# Side chains at the interface of a minibinder and a KTSC domain

A lone phenylalanine, set among aliphatic and polar side chains, marks the binding site on the KTSC domain-containing protein from the Acinetobacter calcoaceticus/baumannii complex.

Target sequence: MQQFQINSELIEAVTYDASSYSLYIHFVDRGVIAFQLISANDVNAFLASQDKDIFLKESLMLNSQFRKSIQTRSSIAKSLFQD

Starting design, a 72-residue minibinder: GPKLVSLAMEVELINKNGKPESAFFEAEVTSDREATEKALAKLRKDFGSSISESDKKEAVEFIAFFARLEAR

Computed backbone of the complex, before any changes:
Amino acid sequence: MQQFQINSELIEAVTYDASSYSLYIHFVDRGVIAFQLISANDVNAFLASQDKDIFLKESLMLNSQFRKSIQTRSSIAKSLFQD
Amino acid sequence: GPKLVSLAMEVELINKNGKPESAFFEAEVTSDREATEKALAKLRKDFGSSISESDKKEAVEFIAFFARLEAR
Repeated sequence: MQQFQINSELIEAVTYDASSYSLYIHFVDRGVIAFQLISANDVNAFLASQDKDIFLKESLMLNSQFRKSIQTRSSIAKSLFQD
Repeated sequence: GPKLVSLAMEVELINKNGKPESAFFEAEVTSDREATEKALAKLRKDFGSSISESDKKEAVEFIAFFARLEAR
């Protein structure tokens, strides 16, 4: 599992889990969107992009081949303190 | 013609018992604000009373933020 600090206008950091093909986008002041079916090549394209907020909007969010799930800050906090 | 953009995502919230509950959001967000609002209302309804109203509101606002970004 690899984490990358982005610190763009929208994105604080991203985490990639190669074993599950999952890219987690950690948003500034919000929660997390997880993208499924993400290859290492997709992550490399994101990291190489000149504008990561545009890449997120145009190449990840709108791409129907990636399954997407959303977690709010409250949901993440509750998950961390449950179990 | 105008470009239609569909946004689809699973939403996971934690209920009063500490257990995850999921619902699904799908709407054509770039061309139909009414469709987006209907899908958000459905999402909110699909979660039961064991999910707090503040947690539902937070999820709706997070999705609405992205729907507005994709519409620009």

The binder's first strand pairs with the target strand carrying Lys68 and Ile70, while its second helix lies across target Phe27. All structures and changes in binding described here are computed, and none is measured. Each variant is made from the best design so far and compared with it.

## 1. Ile14→Leu

Does the branching of a side chain matter? Ile14, on the binder's first strand, rests against target Ser75 and Lys78.

The variant is predicted to bind more weakly, so Ile14 stays. Leucine touches target Lys78 and Ser79, and binder Glu12 loses its backbone hydrogen bonds to target Ile70 and Ser75. The altered shape may disturb the strand pairing.

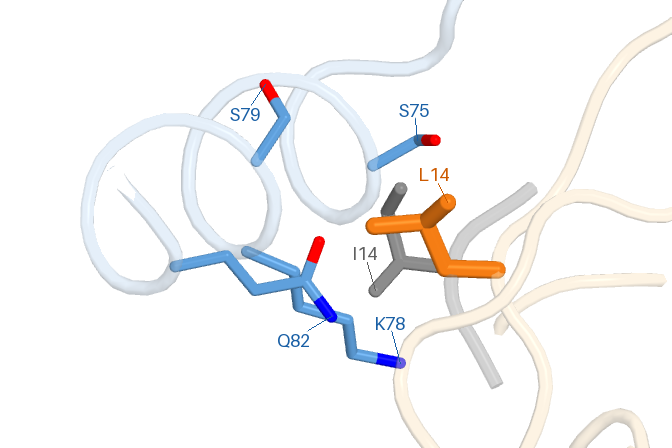
Ile14→Leu, with the old side chain gray, the new one orange, and target Ser75, Lys78, Ser79 and Gln82 blue. Each close-up shows one of several predicted models, with close polar atoms joined by dashes; the discussion ignores those that don't recur across predictions.

## 2. Glu12→Arg

What does reversing a charge on the strand do? Binder Glu12 makes backbone hydrogen bonds with target Ile70 and Ser75, and also bonds to Gln71.

Predicted binding is about the same, and the substitution is not kept. Arginine loses the Gln71 bond but retains the backbone bonds, which probably matter more.

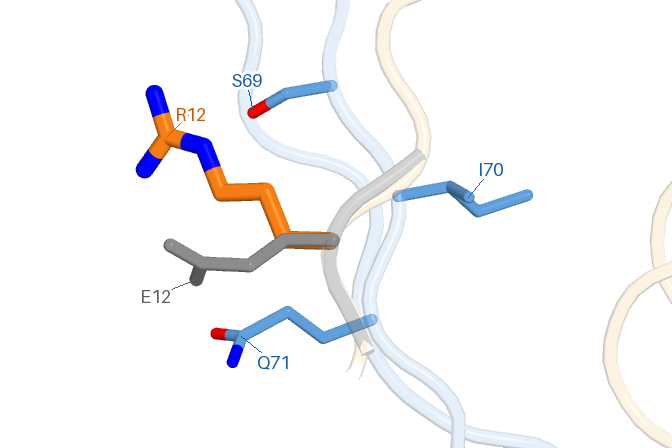
Glu12→Arg beside target Ser69, Ile70 and Gln71.

## 3. Glu58→Phe

Can an aromatic ring replace a carboxylate? Glu58, on the binder's second helix, touches target Thr72 and hydrogen-bonds to Ser74 and the backbone of Arg73 and Ser74.

This variant is predicted to bind far worse and is set aside. Its placement is too uncertain to read contacts from, but phenylalanine cannot accept glutamate's hydrogen bonds, a likely cause.

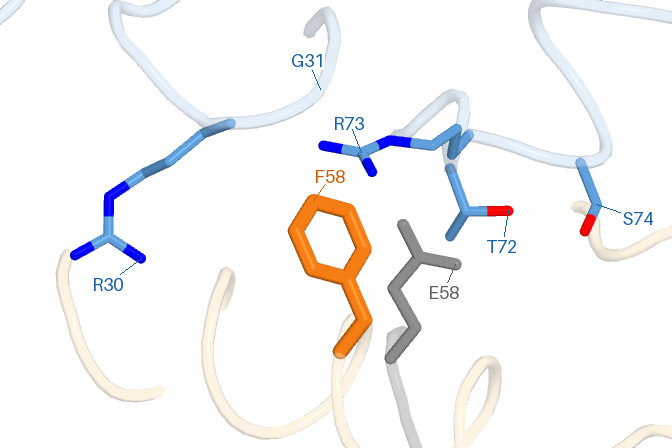
Glu58→Phe with target Arg30, Thr72, Arg73 and Ser74.

## 4. Phe66→Leu

How does a smaller hydrophobic residue fare on the second helix? Binder Phe66 sits against target Phe27, Ile33 and Met61.

The variant is predicted to bind more tightly and becomes the best design so far. Leucine keeps the same partners, while binder Phe65 shifts from target Leu10 to Phe27 and binder Glu70 reaches target Met61. Less bulk may let the helix settle more comfortably.

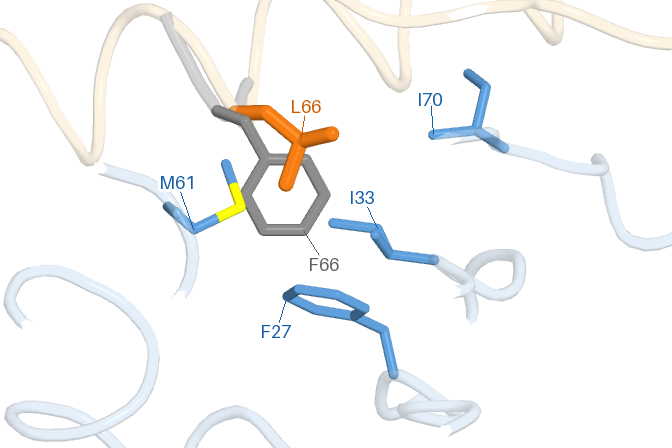
Phe66→Leu among target Phe27, Ile33, Met61 and Ile70.

## 5. Leu13→Phe/Glu58→Arg

What follows from enlarging a strand residue and reversing a helix charge? Binder Leu13 grazes target Thr72 and Ser75, while Glu58 bonds to target Arg73 and Ser74.

The pair is predicted to bind far more weakly and is dropped. Both new residues merely brush target Thr72. The hydrogen bonds from position 58 vanish, as does binder Asp55's salt bridge to target Lys78. Arginine probably suits this basic stretch poorly, though its effect is not isolated.

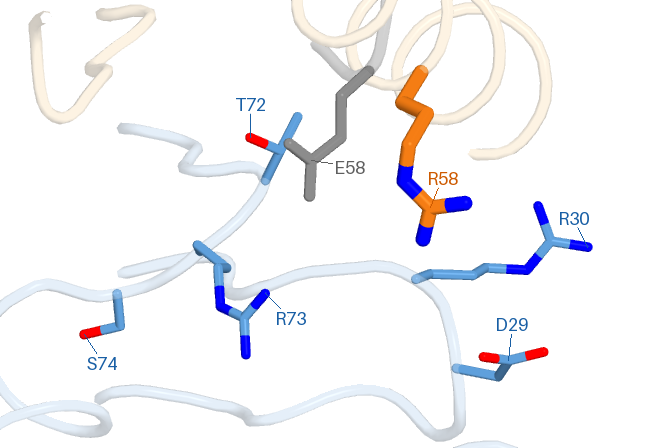
Glu58→Arg near target Arg30, Thr72, Arg73 and Ser74.

## 6. Met9→Trp/Glu12→Val

How does the strand respond to more nonpolar surface? Binder Met9 lies against target Lys68 and Ile70, and Glu12 makes backbone bonds with target Ile70 and Ser75.

Little change in binding is predicted, and neither substitution is kept. Tryptophan touches only Lys68, while valine keeps the Ile70 bond and meets target Gln71. Backbone pairing seems to tolerate varied side chains here.

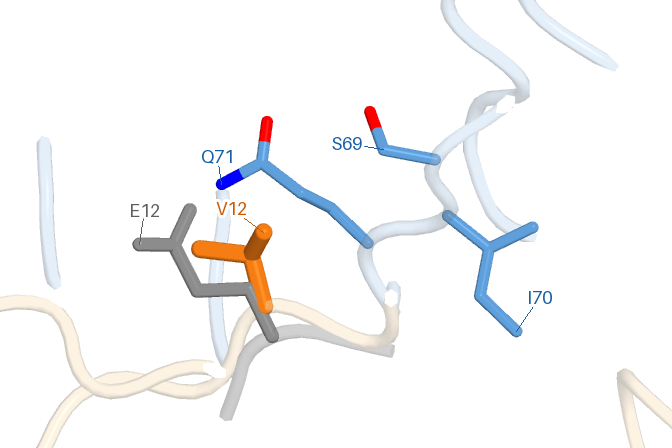
Glu12→Val alongside target Ser69, Ile70 and Gln71.

## 7. Asp55→Ile

Can a nonpolar contact stand in for a salt bridge? Asp55, on the binder's second helix, pairs with target Lys78.

With isoleucine the design is predicted to bind worse, so Asp55 remains. Isoleucine touches target Ser75, but the bridge disappears, along with binder Glu12's backbone bond to Ser75. The lysine appears to favor an acidic partner.

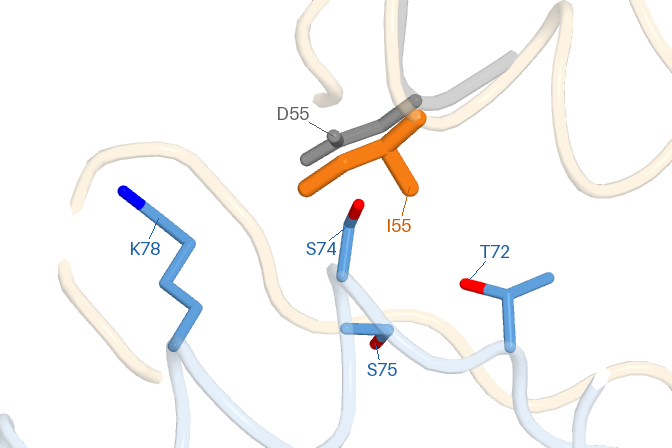
Asp55→Ile facing target Thr72, Ser74, Ser75 and Lys78.

## 8. Asp55→Thr/Leu66→Val

What happens with β-branched residues in the helix? Binder Asp55 bridges to target Lys78, and Leu66 contacts target Phe27, Ile33 and Met61.

The variant is predicted to bind much more weakly and is discarded. No reliable arrangement of the complex emerges, so contacts cannot explain the result. Lost charge, shorter reach and lower helix propensity could all contribute.

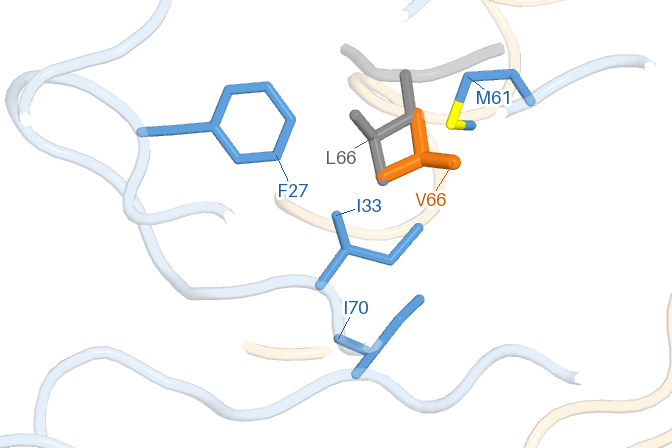
Leu66→Val with target Phe27, Ile33, Met61 and Ile70.

## 9. Glu12→Arg/Glu70→Ala

What comes of replacing two glutamates? Binder Glu12 has backbone bonds with target Ile70 and Ser75. Binder Glu70, late in the second helix, leans on target Lys57, Met61 and Leu62.

This combination is predicted to bind better, and both substitutions are carried forward. Arginine preserves the backbone bonds, and alanine touches only Leu62. Binder Phe65 regains target Leu10, and binder Leu69 moves from target Lys57 to Phe27. That repacking may help, but neither substitution can be credited alone.

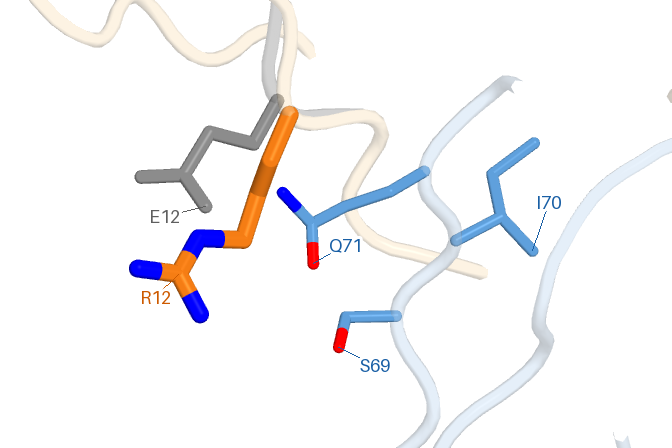
Glu12→Arg next to target Ser69, Ile70 and Gln71.

## 10. Glu61→Tyr

Does a ring at the rim of the interface make a difference? Glu61, on the binder's second helix, only skims target Arg30.

The variant is predicted to bind about as well and is not adopted. Tyrosine makes the same faint contact, suggesting that this position contributes little.

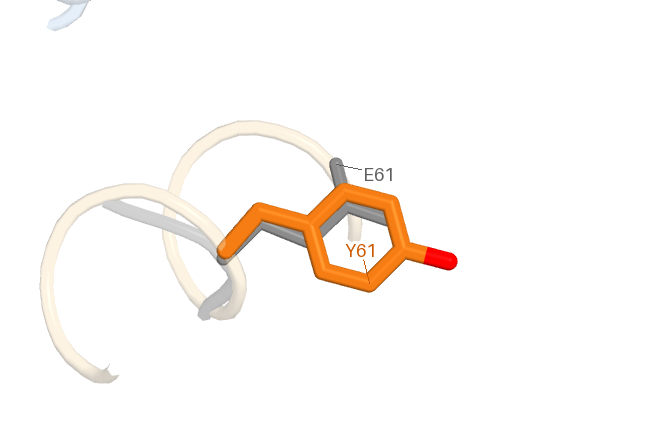
Glu61→Tyr, with no target residue near enough to be drawn.

## 11. Leu13→Asn/Glu58→Arg

How does Arg58 fare alongside a polar residue at position 13? Binder Leu13 lightly touches target Thr72 and Ser75, and Glu58 hydrogen-bonds to target Thr72, Arg73 and Ser74.

The design is predicted to bind more weakly, and both substitutions are left behind. Asparagine makes only glancing contacts, and arginine rests on Thr72 without hydrogen bonds. Binder Ile14 leaves target Ser75 and Lys78 for Leu80. New contacts with target Leu80 and Phe81 apparently do not repay the losses.

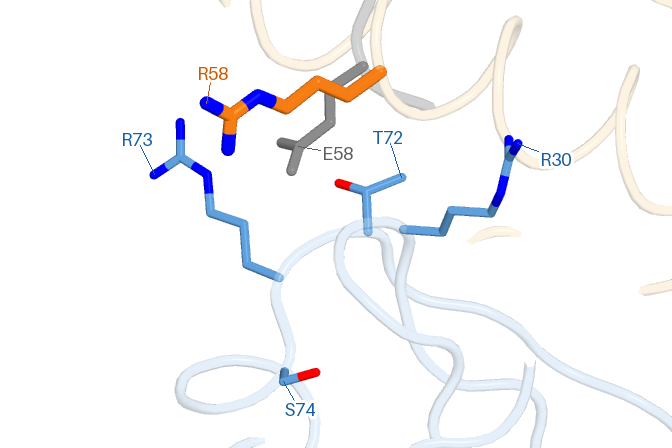
Glu58→Arg beside target Arg30, Thr72, Arg73 and Ser74.

## 12. Ala59→Gly/Phe62→Val

What does trimming the middle of the helix do? Binder Ala59 hardly reaches target Thr72, whereas Phe62 nestles among target Phe27, Arg30, Gly31, Val32 and Ile70.

The trimmed variant is predicted to bind worse and is not retained. Valine reaches only Ile70, and binder Leu69 loses target Phe27. Lost packing is a plausible cause, although glycine may also loosen the helix.

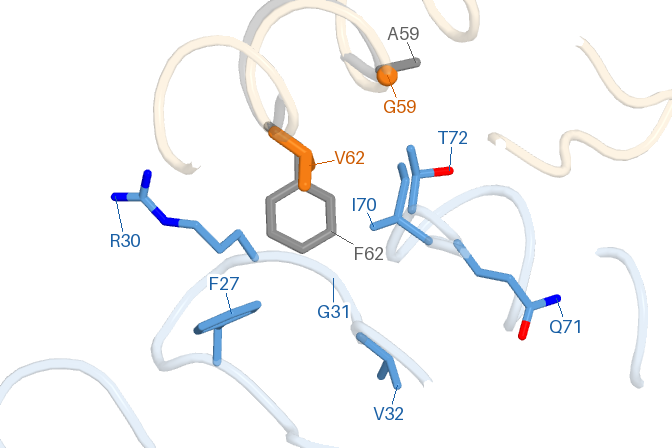
Ala59→Gly/Phe62→Val with target Phe27, Arg30, Gly31, Val32, Ile70 and Thr72.

## 13. Leu13→His/Glu58→Thr

Can histidine and threonine serve around target Thr72? Binder Leu13 just brushes that residue, while Glu58 bonds to it and to target Arg73 and Ser74.

This pair is predicted to bind far worse and is dropped. Histidine lies against Thr72, but threonine scarcely reaches Arg73, and binder Asp55 loses its salt bridge. Every variant lacking Glu58 so far is predicted to bind worse, suggesting that both its length and its charge matter.

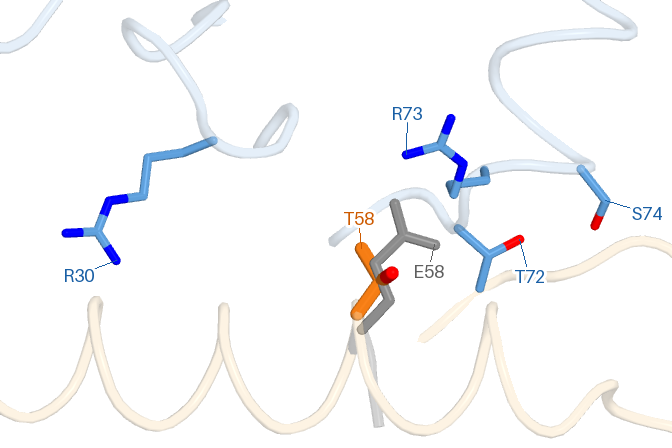
Glu58→Thr near target Arg30, Thr72, Arg73 and Ser74.

## 14. Met9→Leu/Asp55→Glu

What do two conservative substitutions change? Binder Met9 now touches target Lys68, and Asp55 pairs with target Lys78.

Predicted binding is essentially unchanged, so the best design so far stands. Leucine contacts target Lys68 and Ile70, while glutamate keeps the salt bridge and adds a hydrogen bond to target Ser75. Charge seems to matter more than length at position 55.

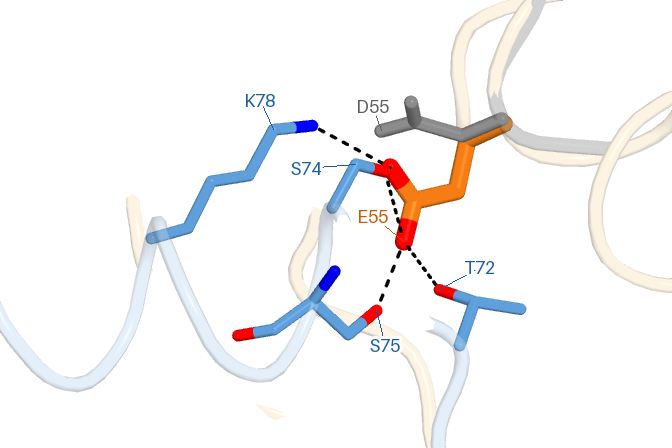
Asp55→Glu facing target Thr72, Ser74, Ser75 and Lys78.

## 15. Ala64→Val/Ala70→Glu

What if two helix alanines grow? Binder Ala64 has no consistent contact with the target, and Ala70 touches target Leu62.

The variant is predicted to bind more tightly and becomes the best design so far. Valine still lacks a steady partner, while glutamate meets target Met61 and Leu62. Binder Leu13 settles on target Thr72, Phe62 gains target Gln71, and binder Arg68 no longer sits near the like charge of target Arg30. Binder Val5 and Phe65 lose contacts, however. Since Glu70 has both left and returned in favored variants, the contacts offer no clear explanation.

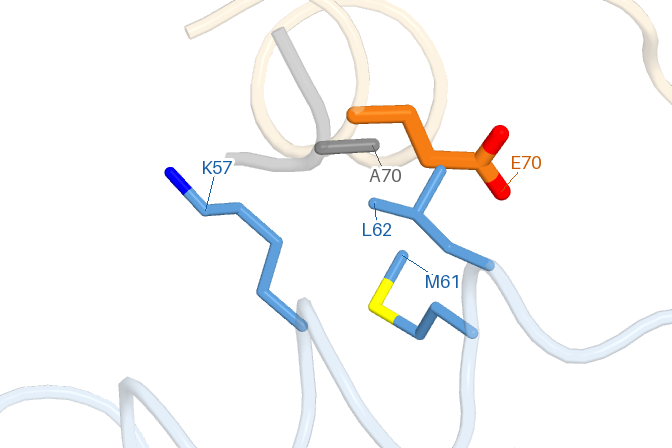
Ala70→Glu beside target Lys57, Met61 and Leu62.

## 16. Phe62→Ser

Can a small polar residue take the place of a ring? Binder Phe62 contacts target Phe27, Arg30, Gly31, Val32, Ile70 and Gln71.

With serine the design is predicted to bind far more weakly, so Phe62 stays. Serine touches only Ile70, and binder Leu66 loses target Phe27. This single substitution suggests that the pocket needs a large hydrophobic occupant.

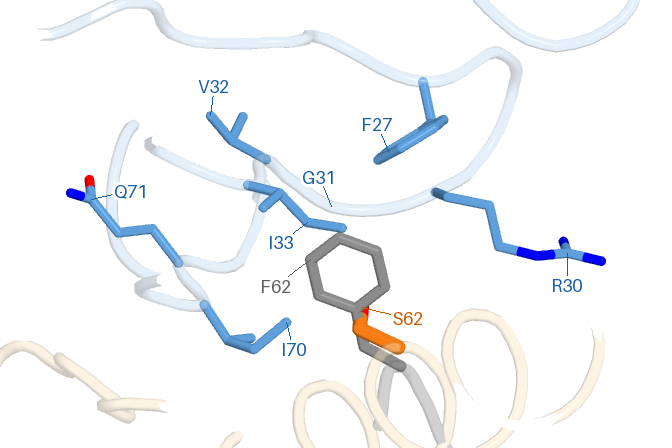
Phe62→Ser among target Phe27, Arg30, Gly31, Val32, Ile70 and Gln71.

## Which design is best overall?

The design from variant 15 is predicted to bind far better than the start, with a confidently modelled interface. Its net substitutions are Glu12→Arg/Ala64→Val/Phe66→Leu.

Final sequence: GPKLVSLAMEVRLINKNGKPESAFFEAEVTSDREATEKALAKLRKDFGSSISESDKKEAVEFIVFLARLEAR

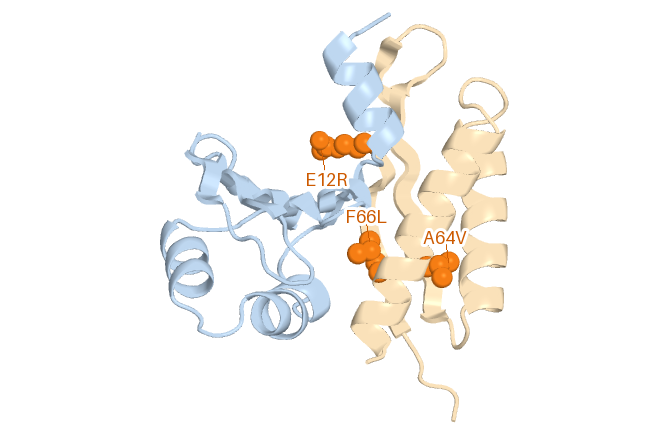
The whole final complex, with the target pale blue, the binder pale orange, and side chains that differ from the start as orange spheres.

## What does this target want from a binder?

The predictions favor a strand that pairs through the backbone of binder positions 10 and 12 with target Lys68 and Ile70. Side chains at 9 and 12 can vary, while position 14 does better with isoleucine than leucine.

On the binder's helix, they favor phenylalanine at 62, between target Phe27 and Ile70, and leucine over phenylalanine at 66, against target Phe27 and Met61. Binder Phe65 and Leu69 complete this hydrophobic face. They also favor glutamate at 58, hydrogen-bonded around target Ser74, and either acidic residue at 55, paired with target Lys78.

The changes to avoid, judging by predicted binding, are shrinking binder Phe62, replacing Glu58 with an aromatic, basic or short polar residue, and removing the negative charge at 55.